The target is the anti-sigma F factor antagonist from a member of the Thermoanaerobacteraceae, a protein that in spore-forming bacteria helps release the sporulation sigma factor from its inhibitor. The binder is a small helical protein of 84 residues. Both the structures and the verdicts below were computed, not measured in a laboratory, so whether any of these designs truly binds is unknown.

Target sequence: MGAKFSKKDSTLVVKIEGELDHHEAERVKRAIDEEYEKKSCKNMIFELKNLTFMDSSGIGVIIGRYKKVKNNGGKVAIVNANQHLKKVIEVSGLLRIIKCYNSLEEAIKDM

Starting binder sequence: SERSEEARIILAILFEGFKEVVKRDFGDDEEYEELLRASKASFRKAFEERPDEFLEIVGEAAARGLSPDEIFNAVMRELARDDR

This is the structural model for those sequences.
């Protein structure tokens, strides 16, 4: 389980793999915040292709980063969530505040 | 009716845990209310489609003494597995 980072223009791309739960949430949260600030990013994209599940703590990581990025004037998107995770995203209400895309390229165009 | 009361109890339990997560990060922000409303609608729809399944999951979790947050996560995990 881990988070990997890359940057495209002013957008931090956060790849999260495995399960994002109460065991990992605080560590992943801190790692994201450090990279976002270190790279002076504006926007954030969560690349969730290999994320299999997230619980309330994981949802909180995404919500908290959305709020931080929005307060910095940026946008947040989710890309490549599998069907399993799409159900989690739907019932959590995240689609009201974060748009999901089927590719990184599509999300980047809207940043 | 008994089914309506069961639905009310289940939704109350499910949202107590989720409200803690959302409120922690949004406070009383307008987006907090919108996100919660959307989530409630989604859970109500899922419950109406499979009421006995949700009653069983919540009942088992409550009998084990799980917190509202843990019950919410048990339901989320089951929803993620129901694509058979």
């Amino acid at each position: 389980m881990g988070a990997k980072f890359s940057k495209k223009d002013s957008t931090l791309v956060v790849k999260i793999e495995g399960e994002l739960d109460h065991h990992e949430a605080e560590r992943v949260k801190r790692a994201i915040d450090e990279e976002y600030e270190k790279k002076s990013c504006k926007n954030m994209i969560f690349e969730l292709k290999n994320l299999t599940f997230m619980d309330s703590s994981g949802i909180g990581v995404i919500i908290g980063r959305y709020k931080k990025v929005k307060n910095n004037g940026g946008k947040v998107a989710i890309v490549n969530a599998n069907q399993h995770l799409k159900k989690v995203i739907e019932v959590s209400g995240l689609l009201r505040i974060i748009k999901c895309y089927n590719s990184l390229e599509e999300a980047i165009k809207d940043m | 009716s008994e089914r309506s009361e069961e639905a009310r109890i289940i939704l109350a339990i499910l949202f107590e845990g989720f409200k803690e997560v959302v409120k922690r990060d949004f406070g009383d922000d307008e987006e907090y209310e919108e996100l919660l409303r959307a989530s409630k609608a989604s859970f109500r729809k899922a419950f109406e489609e499979r009421p006995d399944e949700f009653l069983e999951i919540v009942g088992e979790a409550a009998a084990r003494g799980l917190s509202p947050d843990e019950i919410f996560n048990a339901v989320m995990r089951e929803l993620a597995r129901d694509d058979r």

In its modelled pose, the starting design laid three of its helices and a loop against the target. On helix 1, the binder's Phe18 and Val21 sat against the target's Ser92 and Ser56. In the loop that follows, Phe26 rested on Ile63, Tyr66 and Lys67, while Asp29 paired with Lys67. Helix 2 ran past a basic edge, where Glu31 met Lys70 and Glu34 met Arg96, and then past a greasier patch, with Leu35 on Ile63, Gly93 and Ile97, and Phe43 on Val91. Helix 4 closed the other side, with Asn73 at Asp55 and Ser56, and Met76 on Phe53, Val88 and Val91. Each trial below changed two binder residues at once and was compared with the working design, meaning the best so far.

## Trial 1: F18Y and E34Q

Together, F18Y and E34Q were predicted to be favorable for binding, and both were carried forward. On helix 1, Phe18 had touched only the target's Ser92. Tyr18 kept that contact, added Ile59, and formed a hydrogen bond to the backbone of Ser92. On helix 2, Gln34 exchanged a salt bridge with Arg96 for a hydrogen bond. The likeliest reason for the gain is tyrosine's hydroxyl, which adds polarity without giving up the aromatic ring.

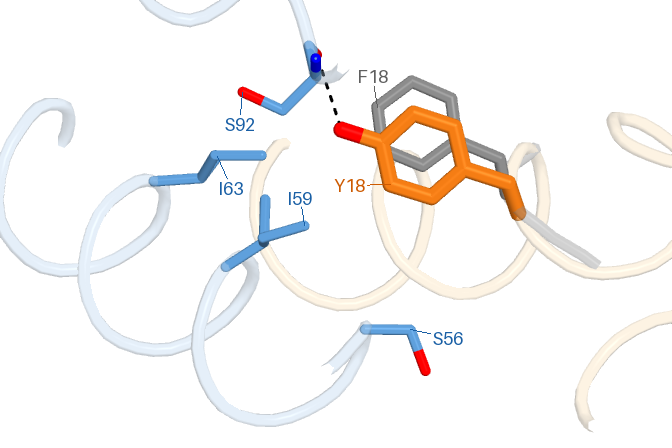
F18Y beside the target's Ser56, Ile59, Ile63 and Ser92, with the old side chain in gray, the new one in orange and the target residues in blue. Dashes in these pictures mark polar contacts in a single prediction; the discussion ignores those that don't recur across predictions.

## Trial 2: D25E and R81E

The variant carrying D25E and R81E was predicted to bind the target more strongly than the working design, and it became the new one. Asp25, near the end of helix 1, had paired with the target's Lys29 and touched Gly60. Glu25 gave up that salt bridge but kept Gly60 and reached Ile63 and Gly64. Residue 81, on helix 4, only grazed His84 before and after. Glutamate's extra length may explain the wider contact, though the share due to R81E is unknown.

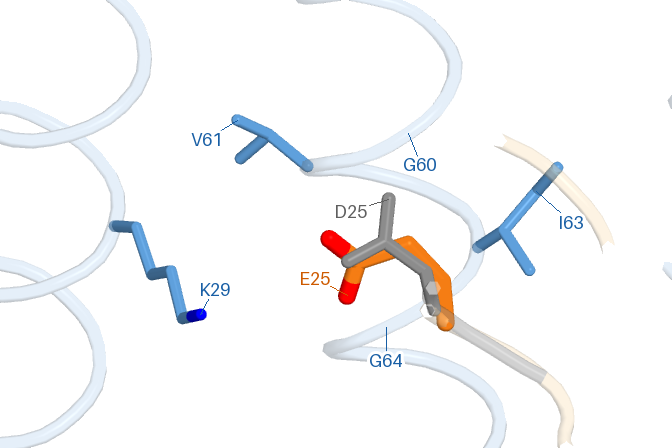
D25E beside the target's Lys29, Gly60, Val61, Ile63 and Gly64.

## Trial 3: E31D and Q34E

The way I see it, E31D with Q34E was a non-event for predicted binding, and the working design stayed as it was. Both residues lie on helix 2. Asp31 kept the hydrogen bond to the target's Tyr66, the salt bridge with Lys70 and the contact with Ile97, but no longer rested on Tyr66. Glu34 regained a salt bridge with Arg96, while Asp29 of the binder lost its own with Lys67. One charge pair gained and one lost may roughly cancel.

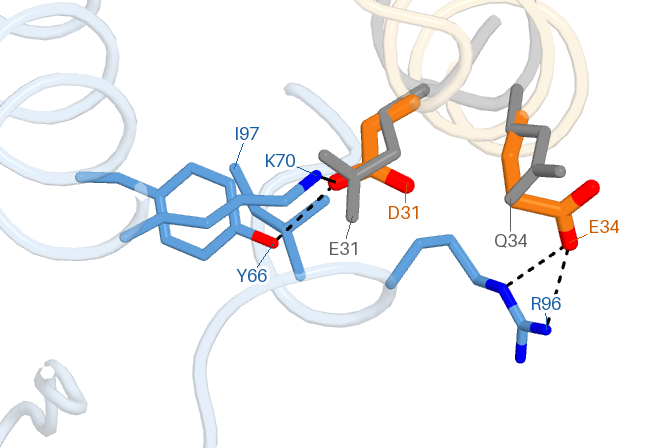
E31D and Q34E beside the target's Tyr66, Lys70, Arg96 and Ile97.

## Trial 4: Y18H and V22M

The model suggested that Y18H and V22M left affinity for the target far lower than before, so neither was kept. Tyr18 had been resting on the target's Ser56, Ile59 and Ser92, with its hydrogen bond to the Ser92 backbone, and Val22, also on helix 1, had touched Ile63. The variant gave no pose reliable enough to show what replaced those contacts. Histidine's smaller, more polar ring may suit Ile59 less well, but V22M could share the blame.

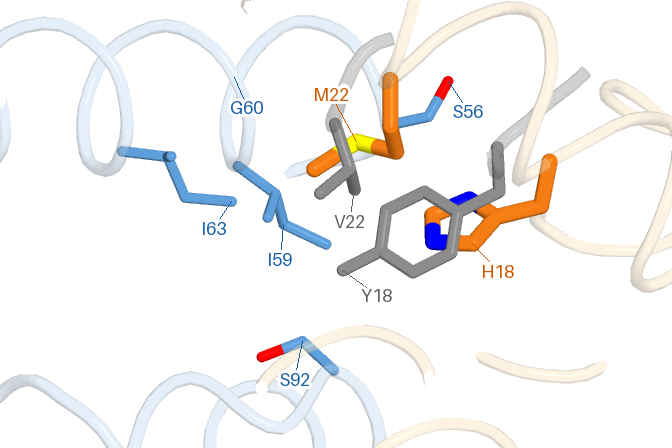
Y18H and V22M beside the target's Ser56, Ile59, Gly60, Ile63 and Ser92.

## Trial 5: D29S and F72Y

D29S and F72Y together were predicted to be strongly unfavorable for binding, and the working design was retained. In the loop after helix 1, Asp29 had formed a salt bridge with the target's Lys67; on helix 4, Phe72 had sat against Ser56. The model could not place the variant with confidence, so its new contacts are unknown. Serine carries no charge to offer Lys67, which may be part of the loss. The effect of tyrosine's added hydroxyl at position 72 cannot be separated from it.

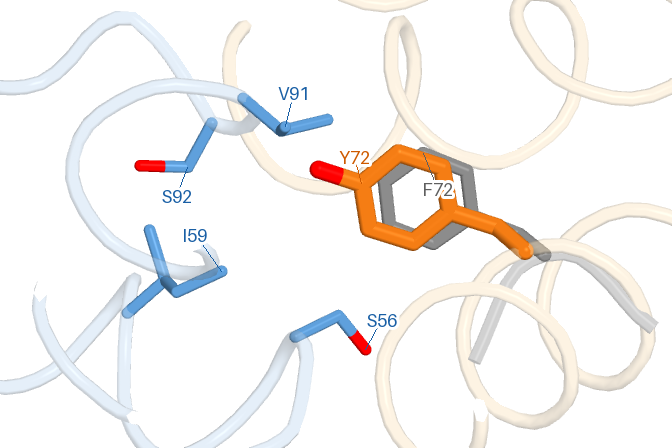
F72Y beside the target's Ser56, Ile59, Val91 and Ser92.

## Trial 6: S42P and M76G

With S42P and M76G in place, the variant was predicted to bind the target far less strongly than the working design, which went on unchanged. Ser42, on helix 2, had touched the target's Val91. Met76, on helix 4, had covered Asp55, Ile59 and Val91. No trustworthy pose emerged for the pair. Glycine has no side chain with which to cover those residues, a plausible cause, though S42P changed at the same time.

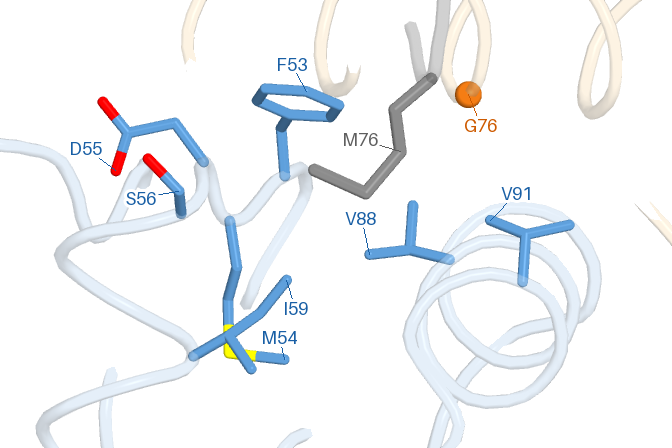
M76G, laid onto the earlier design's pose, beside the target's Phe53, Met54, Asp55, Ser56, Ile59, Val88 and Val91.

## Trial 7: E31D and D69L

To my eye, E31D with D69L was a gain for predicted binding, and both entered the working design. Asp31 kept the salt bridge with the target's Lys70 but lost Glu31's contacts with Tyr66 and Ile97. At the start of helix 4, Asp69 had made no lasting contact, whereas Leu69 rested on Ser56, a spot that the binder's Tyr18 and Phe72 gave up. E31D had brought no gain alongside Q34E in trial 3, which hints that the nonpolar leucine mattered more here, without proving it.

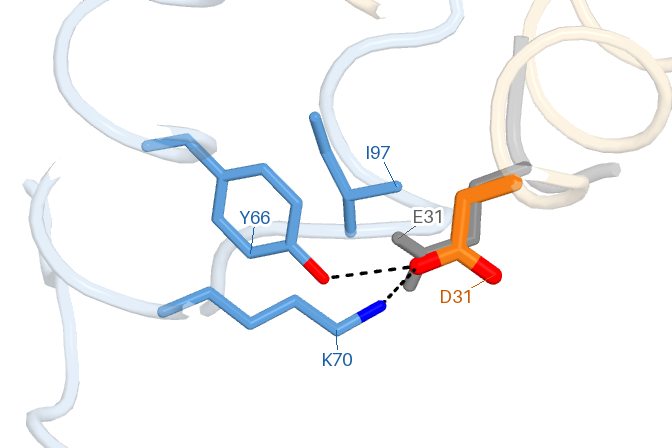
E31D beside the target's Tyr66, Lys70 and Ile97.

## Trial 8: L35W and M76N

According to the model, L35W and M76N left affinity for the target much lower than before, and they were dropped. Leu35, in the middle of helix 2, had nestled among the target's Ile63, Gly93, Leu94 and Ile97, while Met76 had covered Asp55, Ile59 and Val91. The predicted complex was too uncertain to read new contacts from. Tryptophan may be too bulky for leucine's place, and asparagine is a polar stand-in for a greasy side chain; either could have done the damage.

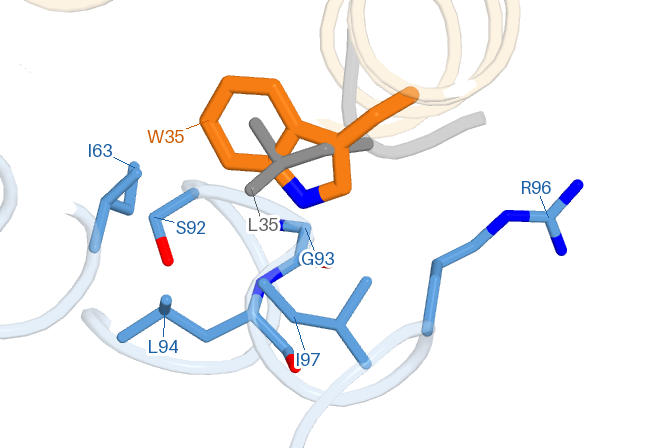
L35W beside the target's Ile63, Ser92, Gly93, Leu94, Arg96 and Ile97.

## Trial 9: F26S and L69A

F26S and L69A were predicted to be unfavorable for binding, and the working design stood. In the loop, Phe26 had covered the target's Ile63, Tyr66 and Ile97. Ser26 kept none of that and offered only a hydrogen bond from its own backbone to Lys67. Ala69 lost leucine's contact with Ser56, though the binder's Phe72 moved onto that residue. The loss probably reflects the missing nonpolar surface, but the trial does not divide it between the two positions.

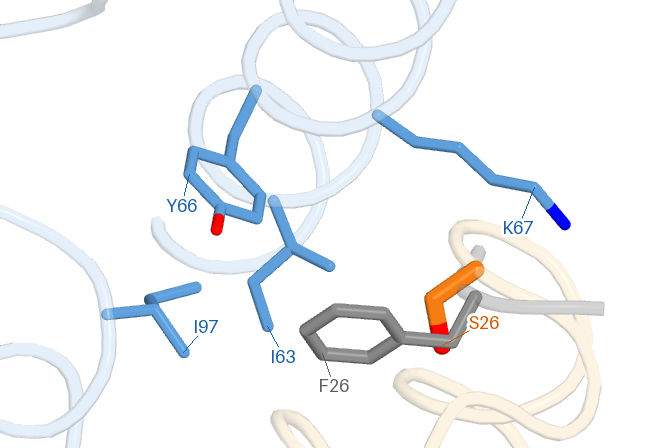
F26S beside the target's Ile63, Tyr66, Lys67 and Ile97.

## Trial 10: E25M and E81N

Carrying E25M and E81N, the variant was predicted to bind the target less strongly than the working design, so neither was adopted. Glu25 had touched Gly60, Ile63 and Gly64 of the target; Met25 held only Ile63. Residue 81 went on grazing His84. Elsewhere in the binder, Val22 let go of Ile63 and Leu79 of Val91. The thinner contact fits the weaker prediction, although it does not show which substitution caused it.

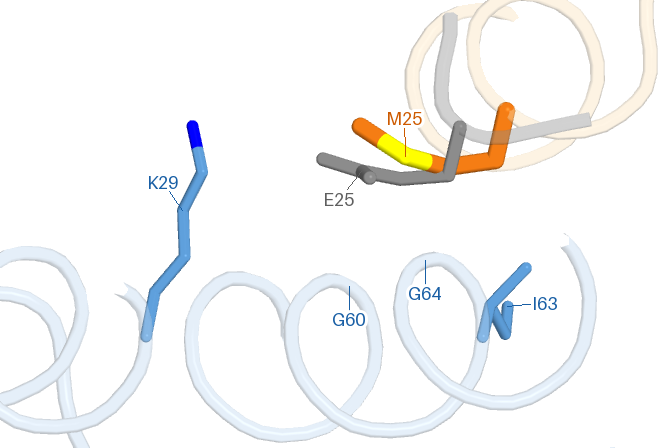
E25M beside the target's Lys29, Gly60, Ile63 and Gly64.

## Trial 11: S39L and D82V

I read S39L with D82V as a heavy loss for predicted binding, and the working design was left alone. Ser39, on helix 2, had formed a hydrogen bond to the backbone of the target's Val91 and touched Ser92. Leu39 touched Gly93 instead. Near the binder's tail, Asp82 had no steady contact and Val82 merely brushed His84. A leucine side chain cannot form the hydrogen bond that serine made, which is a likely part of the cost.

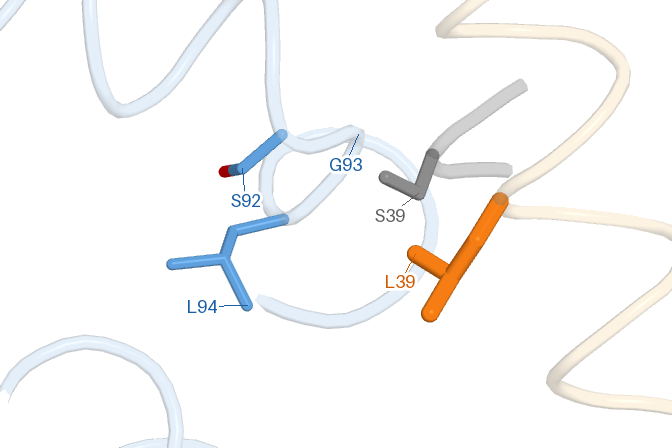
S39L, with the old binder laid onto the new pose, beside the target's Ser92, Gly93 and Leu94.

## Trial 12: R77V and L79F

The model indicated that R77V and L79F left affinity for the target far lower than before, and they were set aside. Both sit on helix 4. Val77 still touched the target's Phe53, as Arg77 had. Phe79, however, lost leucine's contact with Val91 and only skimmed Lys87. The binder's Leu69 also came off Ser56, and Met76 off Ile59. Phenylalanine's larger ring may not fit where leucine did, but R77V cannot be cleared.

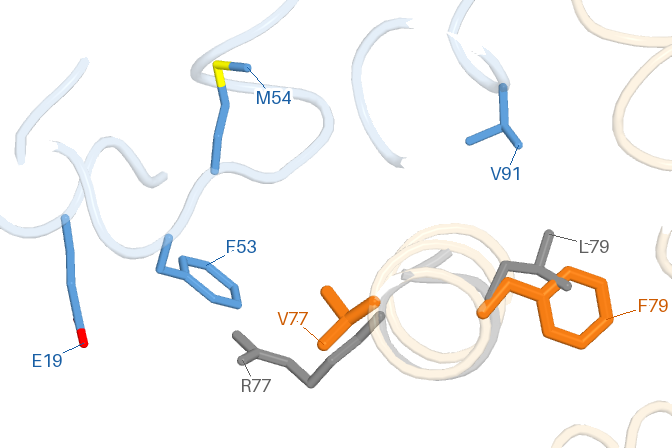
R77V and L79F beside the target's Glu19, Phe53, Met54 and Val91.

## Trial 13: D28Y and S39Q

D28Y and S39Q were predicted to be highly unfavorable for binding, leaving the working design in place. Asp28, in the loop, had no steady contact with the target. Ser39 had its hydrogen bond to the Val91 backbone and its contact with Ser92. The variant's position on the target could not be predicted dependably. Glutamine can also form hydrogen bonds, so its greater size is the likelier problem at position 39, unless D28Y was responsible.

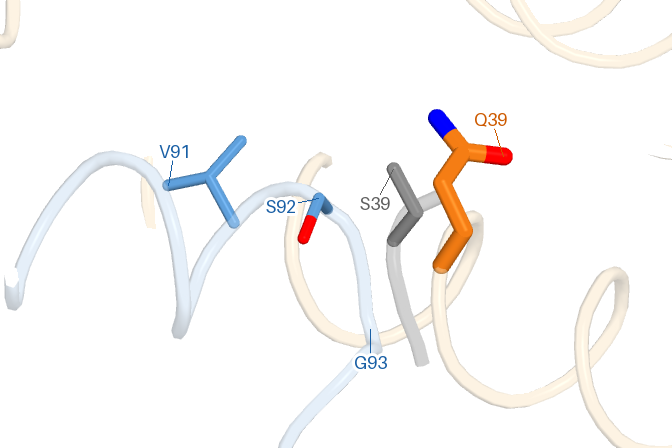
S39Q beside the target's Val91, Ser92 and Gly93.

## Trial 14: D31E and E81G

The variant with D31E and E81G was predicted to bind the target about as strongly as the working design, which therefore stayed. Glu31 regained the hydrogen bond to Tyr66 and the contacts with Tyr66 and Ile97, and kept the salt bridge with Lys70. Gly81 still just grazed His84, and the binder's Asn73 lost its contact with Asp55. Aspartate and glutamate carry the same charge, which may be why Lys70 accepted either.

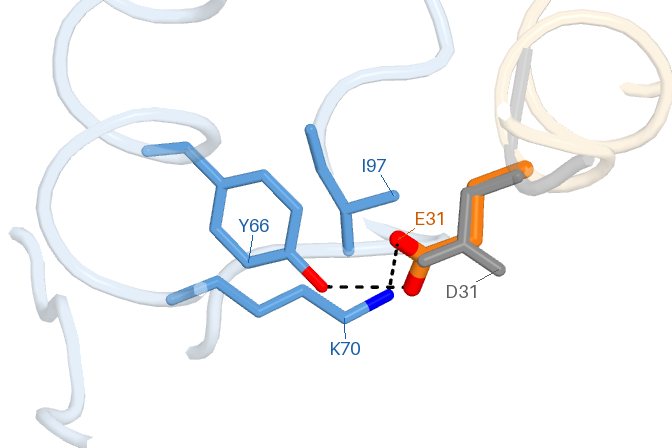
D31E beside the target's Tyr66, Lys70 and Ile97.

## Trial 15: F15I and A80N

As I see it, F15I with A80N was a gain for predicted binding, and both were carried forward. Residue 15, on helix 1, had no steady contact with the target before or after. Ala80, late in helix 4, had only skimmed His84, Lys87 and Val88. Asn80 settled on Phe53 and formed a hydrogen bond to the backbone of Met54. In the loop, the binder's Glu30 also gained a salt bridge with Lys70. Asparagine's polar side chain, where alanine had none, probably helped.

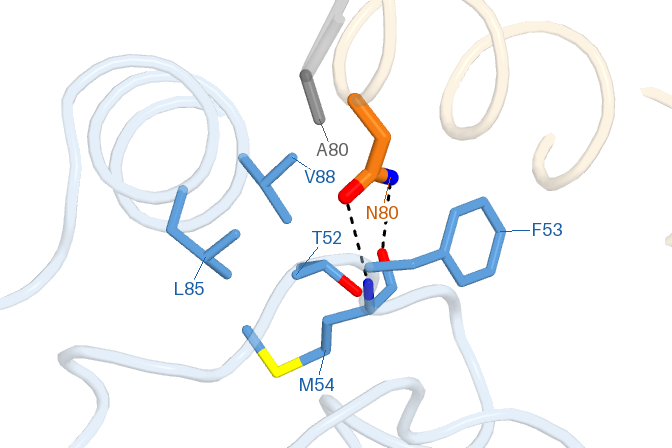
A80N, with the old binder laid onto the new pose, beside the target's Thr52, Phe53, Met54, Leu85 and Val88.

## Trial 16: N73R and R77W

The model suggested that N73R and R77W left affinity for the target far lower than before, and neither was kept. On helix 4, Asn73 had touched Asp55 and formed hydrogen bonds to both Ser56 and its backbone. Arg73 held only a hydrogen bond to Ser56. Trp77 still rested on Phe53, as Arg77 had. Arginine's larger side chain may fit poorly in asparagine's place, though the bulky tryptophan arrived with it.

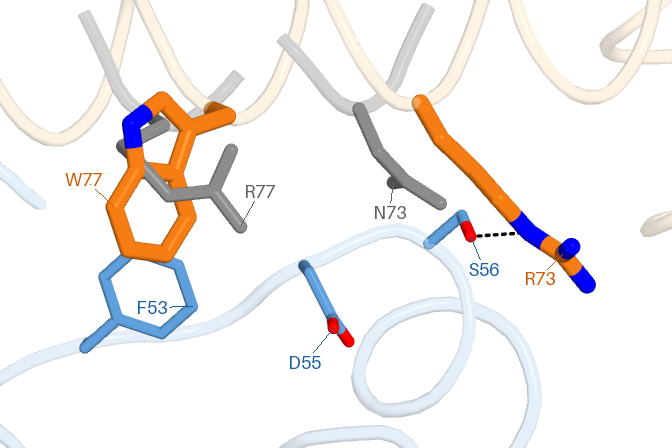
N73R and R77W beside the target's Phe53, Asp55 and Ser56.

## What this target wants from a binder

The overall best was the working design from trial 15, predicted to be far better than the starting design.

Final binder sequence: SERSEEARIILAILIEGYKEVVKREFGDDEDYEQLLRASKASFRKAFEERPDEFLEIVGEAAARGLSPLEIFNAVMRELNEDDR

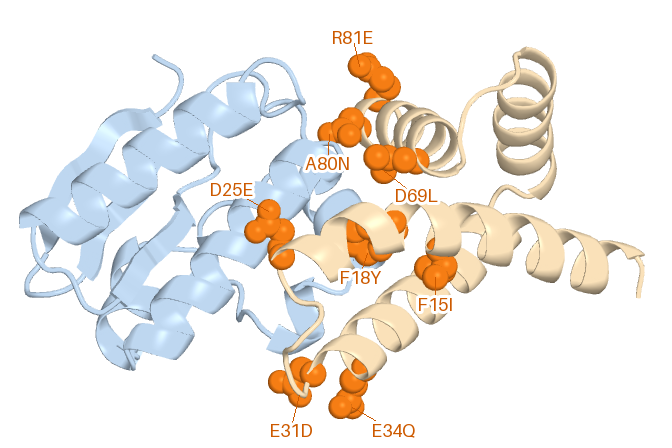
The whole final complex, with the target in pale blue, the binder in pale orange and the side chains that differ from the start as orange spheres.

Every trial paired two substitutions, so these lessons are what the predictions favor, not proof for single residues. The clearest concern helix 2 and helix 4. Position 39 favors a small, polar serine that can reach the Val91 backbone; leucine and glutamine both went with large predicted losses. Position 76 favors methionine against Val88 and Val91, as glycine and asparagine fared equally badly.

Nonpolar side chains also look right at 26, 35 and 79, where Phe26, Leu35 and Leu79 cover Ile63, Ile97, Gly93 and Val91. Tyrosine suits position 18, joining a ring on Ile59 to a hydrogen bond with the Ser92 backbone. Asparagine looks suitable at 73 and 80, near Ser56 and Met54. Leucine at 69 came in with a gain, but its contact with Ser56 is absent from the final model.

Lys67, Lys70 and Arg96 call for acidic or polar partners. Position 31 tolerates aspartate or glutamate, and position 34 glutamine or glutamate. At 25, glutamate was favored over both aspartate and methionine. What the predictions advise against is extra bulk at 35, 39 and 73, and trimming away the greasy side chains at 26 and 76.